# Heavy- and light-chain mutations in an antibody Fv against the PDLIM7 PDZ domain

The target is the PDZ domain of human PDZ and LIM domain protein 7 (PDLIM7).

Target sequence: MDSFKVVLEGPAPWGFRLQGGKDFNVPLSISRLTPGGKAAQAGVAVGDWVLSIDGENAGSLTHIEAQNKIRACGERLSLGLSRAQ

Starting antibody Fv, VH (H:) and VL (L:), each numbered sequentially along its own chain: VH: QVQLVQSGAEVKKPGSSVKVSCKASGGSIRTYIISWVRQAPGQGLEWMGWIFLIFGMTNYAQKFQGRVIITADESSNTAYMELNSLKSEDTAVYYCAKLLRTRVSPYSNLLVFYFDIWGQGTMVTVSS VL: DIVLTQTPLSLPVSLGDQASISCRSSQSVFKDGGTSALHWYLQKPGQSPKLLIYKDSDRESGVPDRFSGSGSGTDFTLKISRVEAEDLGVYFCSQTDPGLRTTFGAGTKLELK

Folding the sequences together gives this model.
């Protein structure tokens, strides 16, 4: 199982939706991509688990906390991801 | 090749606890989903829970809530399952297994999960 | 939670026979495009379970083509076209839901008459 990072250049929108989080007791993951959006162009894939947001561990974040952390990013968003085979 | 090697058989008295280890090789347990599954003599397989160390997450089957504790130690590359307040009904072989995440097809957004690697099993006998 | 019901629980055979094992789920194990996420494990005598068939019909590496899986929705079948001695053991169907919780069928023991 590989982990890797992508960096998205601001401003929002970033071109993805989240699902999961600590409050659902499942890993935070990418649920949708906007075709041609920033995340898609950067090589983000649906089903990627989000390990970190701006270098900070995402494992303890609820769904809303993760969304808020992403929203707080202005010029750059860094995602640590884990991809299914 | 990833392998999972478990600790040896144990004999326990009712009311006590057992802690079974599951050491990974050929990869880092930090990134695995390690599940625990048990099998009473002559019976089927029963899922107990999992740990996903990189997320700091655990999930337990409702039947074992409050009695099972699943942990992992990245430095020793080992997962553990502790079952408390043992009863004779807890006599079983305890397996650890790695849950693999894969896509339904290369272009699908759907994911499927199944156990690709199993440990050899640890017999735990609970008797007076 | 999804309950998996296997039939038969015991399947006596002679070597060379065809064998068929059924697994029925209490809820659909449906995936996009009609693909189901039901898996089969074989536990040979004295061994741990090993993956045999995943995603309903895909054979794990090293599994002979005499094994085939099929089915959809709630009804799934594992077939063995010509049983060999190495095929004896207990077959379990399994599914893992989106919360990563796993359930197993009760198992089908394939044994010699």
């Amino acid at each position: 199982m590989d982990s890797f990072k992508v960096v998205l250049e601001g401003p929002a929108p970033w071109g993805f939706r989240l699902q999961g989080g600590k409050d659902f007791n499942v890993p935070l993951s990418i649920s949708r991509l906007t075709p041609g959006g920033k995340a898609a162009q950067a090589g983000v894939a649906v089903g990627d688990w989000v390990l970190s947001i701006d270098g900070e561990n995402a494992g303890s974040l609820t769904h809303i906390e993760a969304q808020n952390k992403i929203r707080a990013c202005g010029e750059r968003l860094s995602l640590g991801l884990s991809r299914a085979q | 090749q990833v392998q999972l090697v478990q600790s040896g058989a144990e004999v326990k008295k009712p009311g006590s606890s057992v802690k079974v280890s599951c050491k990974a090789s050929g990869g880092s347990i930090r990134t695995y989903i390690i599940s625990w599954v048990r099998q009473a003599p002559g019976q089927g397989l029963e899922w107990m829970g999992w740990i996903f160390l990189i997320f700091g997450m655990t999930n337990y089957a409702q039947k074992f809530q409050g009695r099972v504790i699943i942990t992992a130690d990245e430095s020793s590359n080992t997962a553990y399952m502790e079952l408390n307040s043992l009863k004779s009904e807890d006599t079983a072989v305890y397996y650890c297994a790695k849950l693999l995440r894969t896509r339904v097809s290369p272009y699908s957004n759907l994911l499927v999960f199944y156990f690709d690697i199993w440990g050899q099993g640890t017999m735990v006998t609970v008797s007076s | 939670d999804i309950v998996l019901t296997q039939t038969p629980l015991s399947l006596p055979v002679s070597l060379g026979d065809q064998a068929s094992i059924s697994c029925r789920s209490s809820q659909s194990v449906f995936k996009d495009g009609g693909t189901s996420a039901l898996h089969w494990y074989l536990q040979k005598p004295g061994q741990s379970p090993k993956l045999l068939i995943y995603k309903d019909s895909d054979r794990e590496s090293g599994v002979p083509d005499r094994f085939s899986g099929s089915g959809s929705g709630t009804d799934f079948t594992l077939k063995i076209s010509r049983v060999e001695a190495e095929d004896l053991g207990v077959y379990f169907c399994s599914q893992t839901d989106p919360g990563l919780r796993t359930t197993f069928g009760a198992g089908t023991k394939l044994e010699l008459k």

Everything said here about structure and binding is inferred by computation; none of it has been observed in an experiment.

## CDR-H2 over P27 and W49

Trial 1 makes H:M57F/H:R103Y. The pair is predicted to be a loss for binding, so the starting design remains the template. H:M57, in CDR-H2, lies against target K22, V26 and P27; phenylalanine keeps all three and adds N25 and G59. H:R103, in CDR-H3, hydrogen-bonds through its side chain to the backbone of V46 and pairs backbone to backbone with Q85, although its charge sits close to that of target R83. Tyrosine keeps the V46 bond but loses the Q85 pairing. Nearby, H:R101 gives up its hydrogen bonds to S82, and H:I33 its contact with W49. The lost polar bonds probably outweigh the added aromatic contact, but the trial can't say which mutation is responsible.

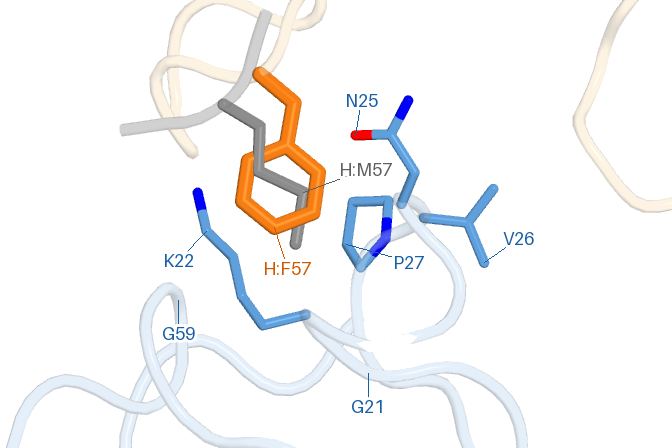
Close-up of H:M57F with target G21, K22, N25, V26, P27 and G59; the old side chain is gray, the new one orange and the target's residues blue. Here and below, any dashes link polar atoms that lie close in one sampled model; the text follows the consensus of the predictions, so the two can differ.

Trial 2 makes H:I33V/L:G34Y/L:E60A. The complex between the target and this variant is predicted to bind as tightly as the template's, and the template is kept. H:I33, in CDR-H1, rests on target W49; valine, slightly smaller, only just reaches it. L:Y34, in CDR-L1, grazes Q19, S29 and W49 where glycine made no steady contact. Position 60 in CDR-L2 is clear of the target with either residue. New backbone hydrogen bonds, from H:R101 to Q85 and from L:D32 to Q19, may offset the weaker grip on W49.

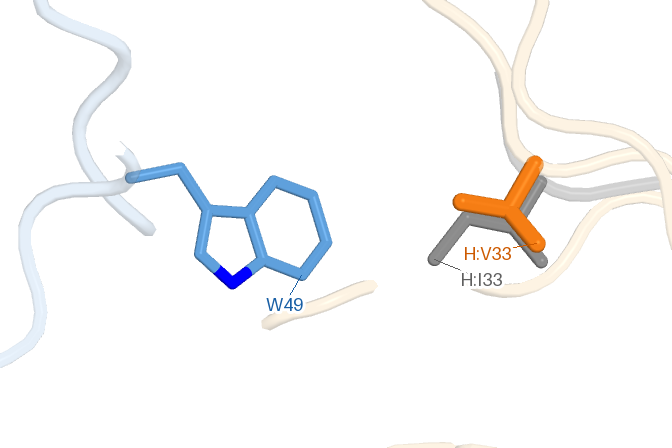
Close-up of H:I33V with target W49.

Trial 3 makes H:F52A/H:G56L. This variant is expected to keep the affinity of the template, which stays in place. H:F52, in CDR-H2, covers target P27 and W49, and alanine is too short to hold either. At position 56 in the same loop, glycine merely brushes K22, while the leucine variant forms a hydrogen bond to K22 through its backbone. Elsewhere the changes run both ways: H:M57 reaches N25 and H:T102 reaches Q85, but H:F113 leaves W49 and H:R101 leaves R83. The likeliest reading is that these small gains and losses cancel.

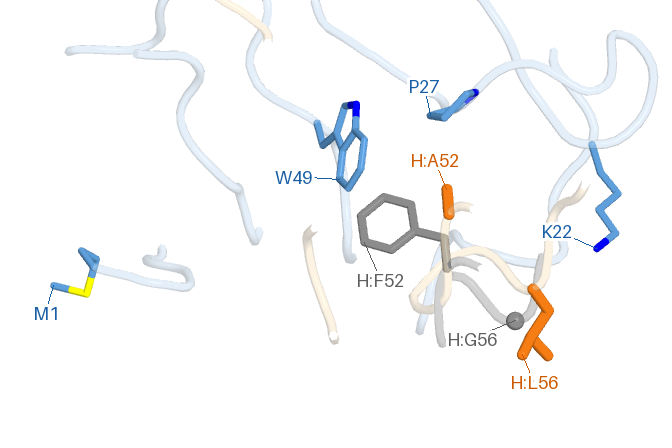
Close-up of H:F52A and H:G56L with target M1, K22, P27 and W49.

Trial 4 makes H:I29S/H:F52L/H:Y107S. The combination is predicted to be a gain for binding, and this variant becomes the template. Leucine at position 52 still covers target P27 and W49, with less bulk than phenylalanine. In CDR-H1, H:S29 hydrogen-bonds to D2, where isoleucine had no steady contact. Position 107, in CDR-H3, stays off the target before and after. Around them, H:W50 now meets N25, H:L100 meets Q85, and H:F55 trades P27 and W49 for N57, while H:I54 lets go of L51. A compact hydrophobic residue at 52 and a polar one beside D2 both make chemical sense, but the three mutations arrive together and can't be ranked.

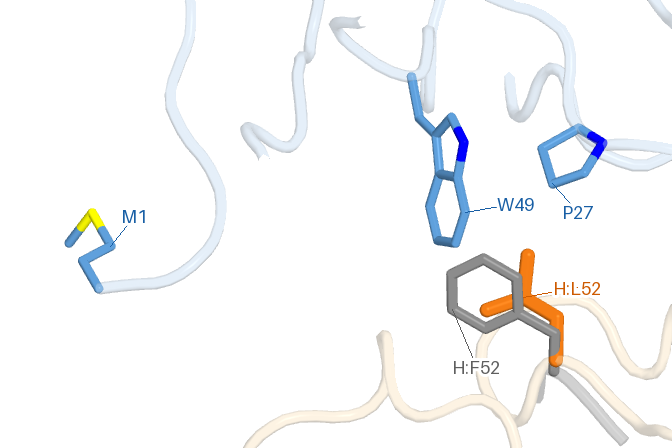
Close-up of H:F52L with target M1, P27 and W49.

## CDR-H3 at G47 and S82, with CDR-H1 and CDR-L3 nearby

Trial 5 makes H:W50F/H:F55L/H:R101L. The complex between the target and this variant is predicted to bind far less tightly than the template's, so the template stands. H:R101, in CDR-H3, is the busiest residue here: its side chain hydrogen-bonds to the backbone of target G47 and S82 and to the S82 side chain, and it lies against W49, R83 and A84. Leucine keeps W49 and A84 and adds M1, but can't make those hydrogen bonds. In CDR-H2, H:F50 loses the tryptophan's contact with N25, and H:L55 keeps L51 and G59 but not N57. The missing hydrogen bonds are the most plausible reason for so large a drop, though three mutations share it.

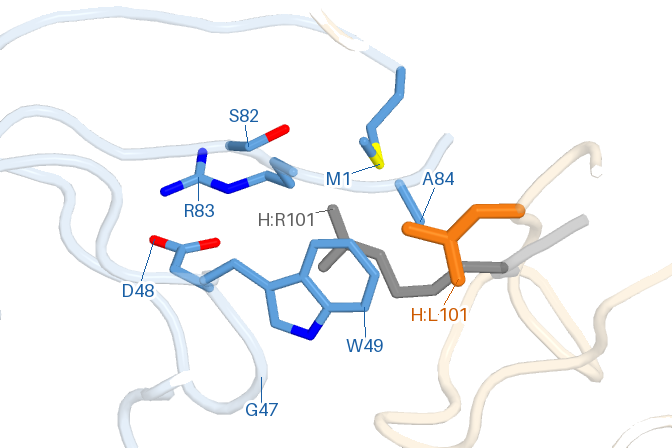
Close-up of H:R101L with target M1, G47, D48, W49, S82, R83 and A84.

Trial 6 makes H:T31V/L:G99S/L:L100M. This variant is predicted to gain affinity for the target and becomes the template. H:T31, in CDR-H1, hydrogen-bonds to target D2; valine gives that up and settles against W49 instead. In CDR-L3, L:M100 lies firmly on P27 and W49, where leucine only skimmed P27. L:S99 grazes V26 just as glycine did. The probable reason is added hydrophobic contact around W49, from both chains, but the trial doesn't separate their shares.

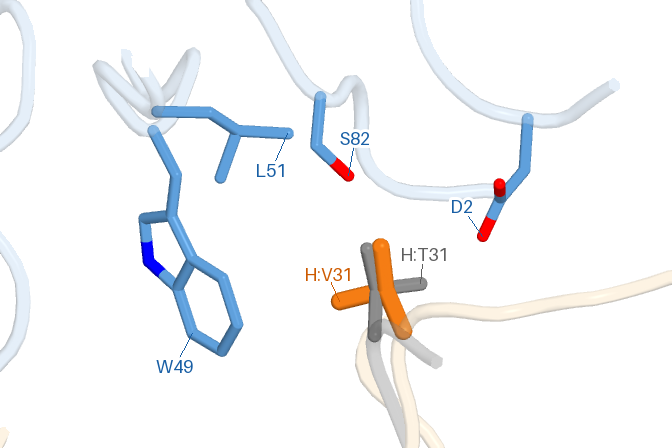
Close-up of H:T31V with target D2, W49, L51 and S82.

Trial 7 makes H:S29A/H:R101V/H:R103W. The triple mutation is predicted to be a large loss for binding, and the template is unchanged. The model doesn't settle on a placement for this variant, so there are no new contacts to compare. In the template, H:S29 only brushes target D2. H:R101 holds G47 and S82 through its side chain, and H:R103 bonds to the V46 backbone and pairs with Q85. Valine and tryptophan remove both arginine side chains from CDR-H3, and valine can't replace the hydrogen bonds of H:R101. That is a reasonable explanation, but not an isolated one.

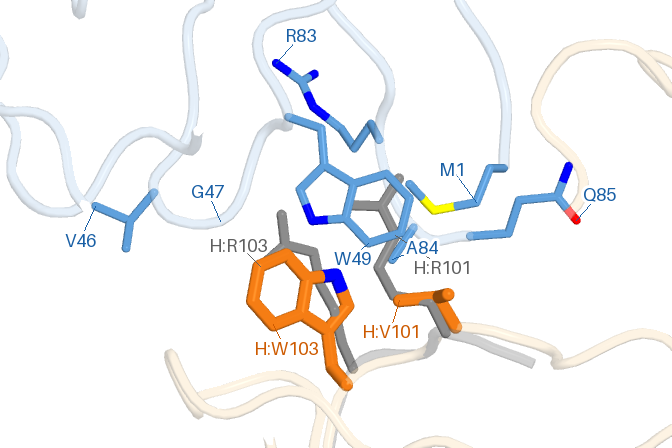
Close-up of H:R101V and H:R103W with target M1, V46, G47, W49, R83, A84 and Q85.

## The hydrophobic surface around W49

Trial 8 makes H:V31L/H:L52I/L:S99N. The complex between the target and this variant is predicted to bind less tightly than the template's, and the template remains. The local contacts hardly show why. H:L31 still lies on target W49, H:I52 still covers P27 and W49, and L:N99 makes fuller contact with V26 than serine did. Further off, H:T102 loses its hydrogen bond to the Q85 backbone and H:R103 its bond to the V46 backbone, while H:R103 moves against R83 and A84. A change of side-chain shape at a close-fitting surface may matter, but the contacts don't settle it.

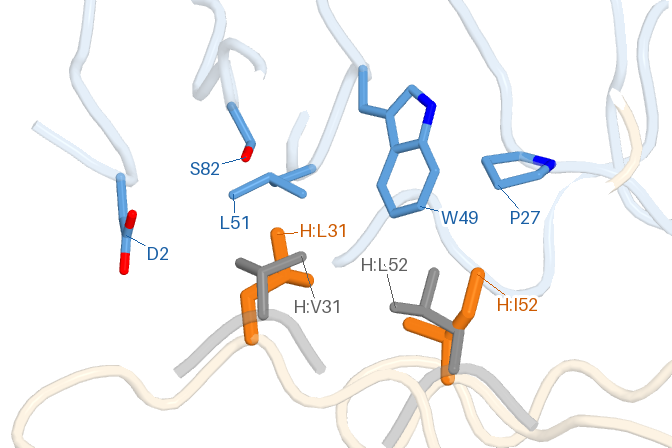
Close-up of H:V31L and H:L52I with target D2, P27, W49, L51 and S82.

Trial 9 makes H:I33Y/H:L100F/H:R101E. This variant is predicted to lose a great deal of affinity for the target, and the template holds. Again the model finds no dependable placement, so only the template's contacts can be read. H:I33 rests on target W49, H:L100 on Q85, and H:R101 bonds to G47 and S82. Glutamate reverses the charge at 101 and has a shorter side chain than arginine. Its opposite charge to nearby R83 evidently doesn't rescue the variant. Losing arginine's hydrogen bonds is the likely problem, with tyrosine's extra bulk at 33 a possible contributor.

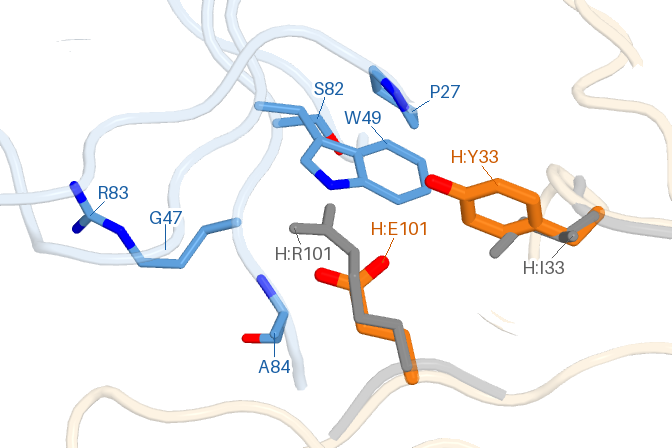
Close-up of H:R101E and H:I33Y with target P27, G47, W49, S82, R83 and A84, the variant laid onto the earlier design's pose.

Trial 10 makes H:V31K/H:W50S. The pair is predicted to be a large loss for binding, and the template is retained. H:K31 leaves target W49 and lies against L51. H:S50, in CDR-H2, is too small to keep the tryptophan's contacts with N25 and V26. H:N59 also loses its side-chain hydrogen bond to the N25 backbone, while the backbone of H:T58 gains one to N25. Placing a charge where valine made hydrophobic contact, and removing a large aromatic side chain, would each be expected to hurt; their shares are unknown.

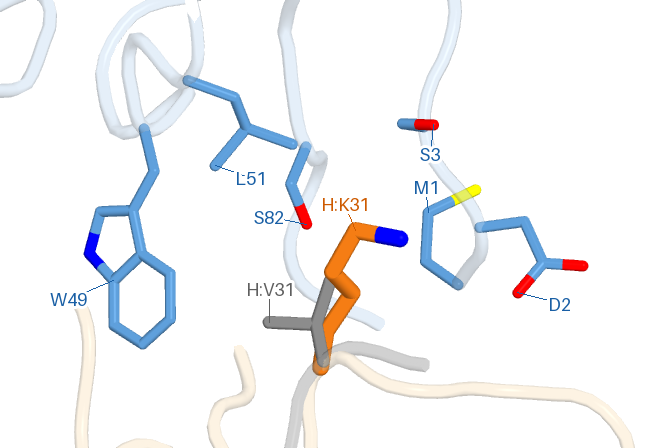
Close-up of H:V31K with target M1, D2, S3, W49, L51 and S82.

## CDR-H3 along V46, A84 and Q85

Trial 11 makes H:L52H/H:T102A/H:R103K. The complex between the target and this variant is predicted to bind far less tightly than the template's, which therefore stays. H:H52 still touches target P27 and W49. H:A102 has no hydroxyl to bond to the Q85 backbone, and H:K103 keeps the backbone pairing with Q85 but drops the V46 bond. H:Y32 picks up W49, L51 and a hydrogen bond to S82, while H:V31 leaves W49 and H:N59 loses N25. Polar histidine probably suits the hydrophobic P27 and W49 surface less well than leucine, though that alone needn't account for the size of the loss.

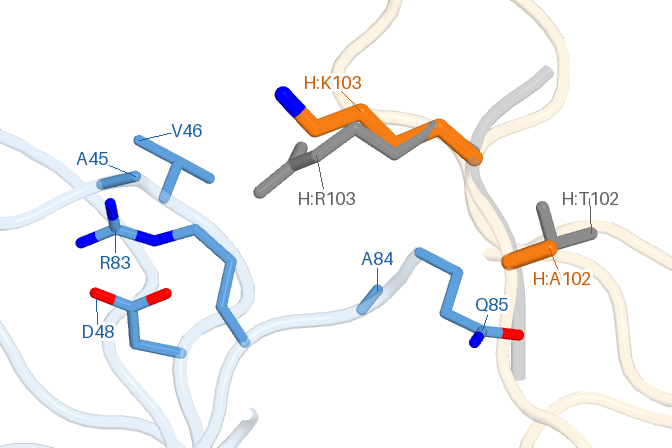
Close-up of H:R103K and H:T102A with target A45, V46, D48, R83, A84 and Q85.

Trial 12 makes H:L111S/L:D58N. This variant is predicted to keep the affinity of the template, which is not replaced. H:L111, in CDR-H3, just grazes target G47 and A84, and serine grazes only A84. Position 58 in CDR-L2 has no steady contact either way. The bonds from H:T102 to Q85 and from H:R103 to V46 disappear, as they did in trial 8, but H:F113 gains W49 and H:R103 gains A84. With so little contact at either mutated position, a small effect is unsurprising. The result also suggests that those two hydrogen bonds can be lost without a net cost.

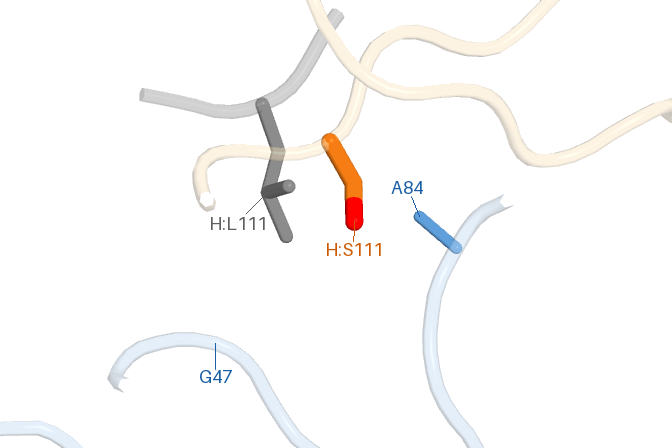
Close-up of H:L111S with target G47 and A84.

Trial 13 makes H:I33D/H:F55E/H:R101T. The triple mutation is predicted to be a large loss for binding, and the template carries on. No reliable placement emerges for the variant. In the template, H:I33 rests on target W49, H:F55 on L51, N57 and G59, and H:R101 anchors to G47 and S82. The mutations put acids at two hydrophobic contacts and replace the long arginine with short threonine. Each change plausibly hurts, but the trial can't divide the blame.

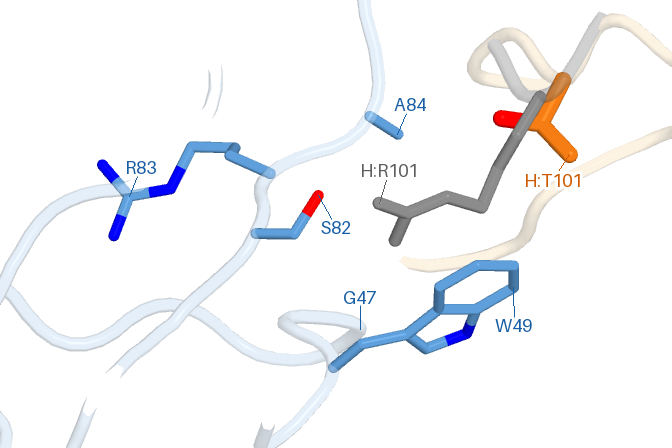
Close-up of H:R101T with target G47, W49, S82, R83 and A84, the variant laid onto the earlier design's pose.

## CDR-H1 and CDR-H2 beside L51

Trial 14 makes H:V31Y/H:T58S. The complex between the target and this variant is predicted to bind less tightly than the template's, and the template stays. H:Y31 gains plenty: contact with target D2, S3 and L51, and a hydrogen bond to S3. It gives up W49, however, and H:L100 loses Q85. H:S58 grazes N25 much as threonine did. The bulkier, more polar tyrosine probably pays for its new contacts with the valine's hydrophobic one on W49.

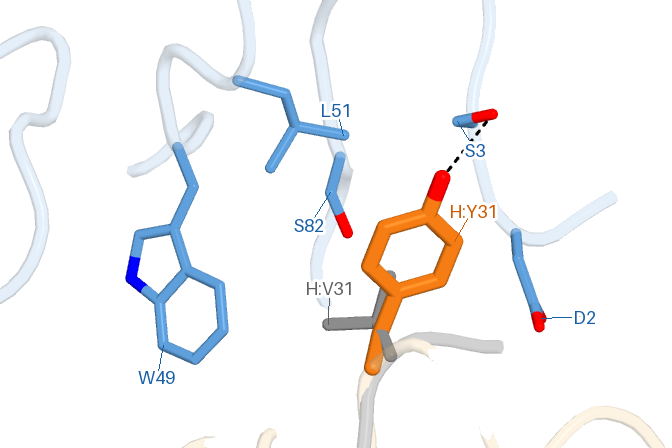
Close-up of H:V31Y with target D2, S3, W49, L51 and S82.

Trial 15 makes H:F55L/H:L111I. This variant is predicted to gain affinity for the target and becomes the template. H:L55 keeps target L51 and G59 but drops N57. H:I54 beside it now lies on L51 and hydrogen-bonds to N57 through its backbone, and H:M57 reaches G59. H:I111 still only grazes A84. Several CDR-H3 contacts go, including the H:R103 bond to V46 and the H:N109 contact with V46. A smaller hydrophobic residue at 55 may let its neighbor share L51. H:F55L also appeared in trial 5, so that trial's large loss probably came from its companions.

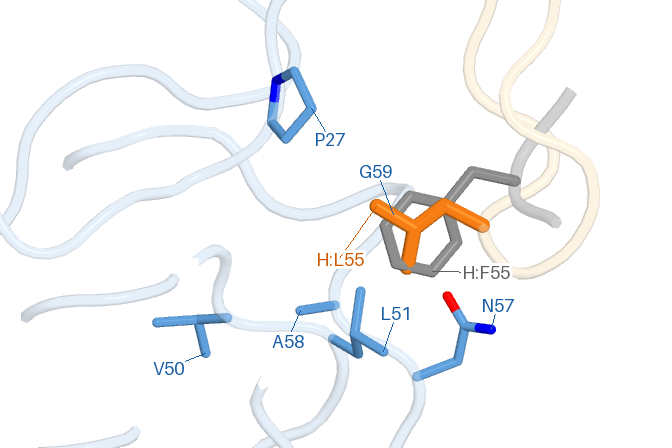
Close-up of H:F55L with target P27, V50, L51, N57, A58 and G59.

The variant from trial 15 is the overall best, predicted to bind far more tightly than the starting design. It carries H:I29S/H:T31V/H:F52L/H:F55L/H:Y107S/H:L111I/L:G99S/L:L100M.

Final sequence: VH: QVQLVQSGAEVKKPGSSVKVSCKASGGSSRVYIISWVRQAPGQGLEWMGWILLILGMTNYAQKFQGRVIITADESSNTAYMELNSLKSEDTAVYYCAKLLRTRVSPSSNLIVFYFDIWGQGTMVTVSS VL: DIVLTQTPLSLPVSLGDQASISCRSSQSVFKDGGTSALHWYLQKPGQSPKLLIYKDSDRESGVPDRFSGSGSGTDFTLKISRVEAEDLGVYFCSQTDPSMRTTFGAGTKLELK

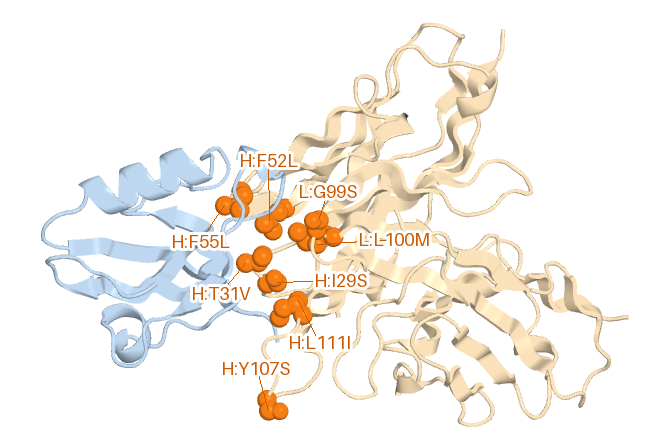
The whole final complex, with the target pale blue, the binder pale orange and the side chains that differ from the start shown as orange spheres.

## What this target wants from a binder

The predictions favor a hydrophobic surface over target P27, W49 and L51, built from side chains of moderate size. Valine at H:31, leucine at H:52 and H:55, and methionine at L:100 all belong to the best design. At H:31, leucine, lysine and tyrosine all appear in weaker variants, always with other mutations. At H:52, alanine is tolerated alongside H:G56L, while isoleucine and histidine appear in losses. H:33 tolerates valine; tyrosine and aspartate there coincide with large losses, but H:R101 changes in both trials.

Arginine at H:101 is the polar anchor, bonding to G47 and S82. Leucine, valine, glutamate and threonine all accompany large losses there, so it is best kept, even though no trial changes it alone. Keeping tryptophan at H:50 is also prudent, since phenylalanine and serine both appear in large losses.

H:111 has little contact and accepts serine or isoleucine. The H:R103 bond to V46 looks expendable, as the best design lacks it, yet every replacement of that arginine falls in a losing combination. Above all, the predictions advise against charged side chains on the hydrophobic patch and against giving up the hydrogen bonds of H:R101.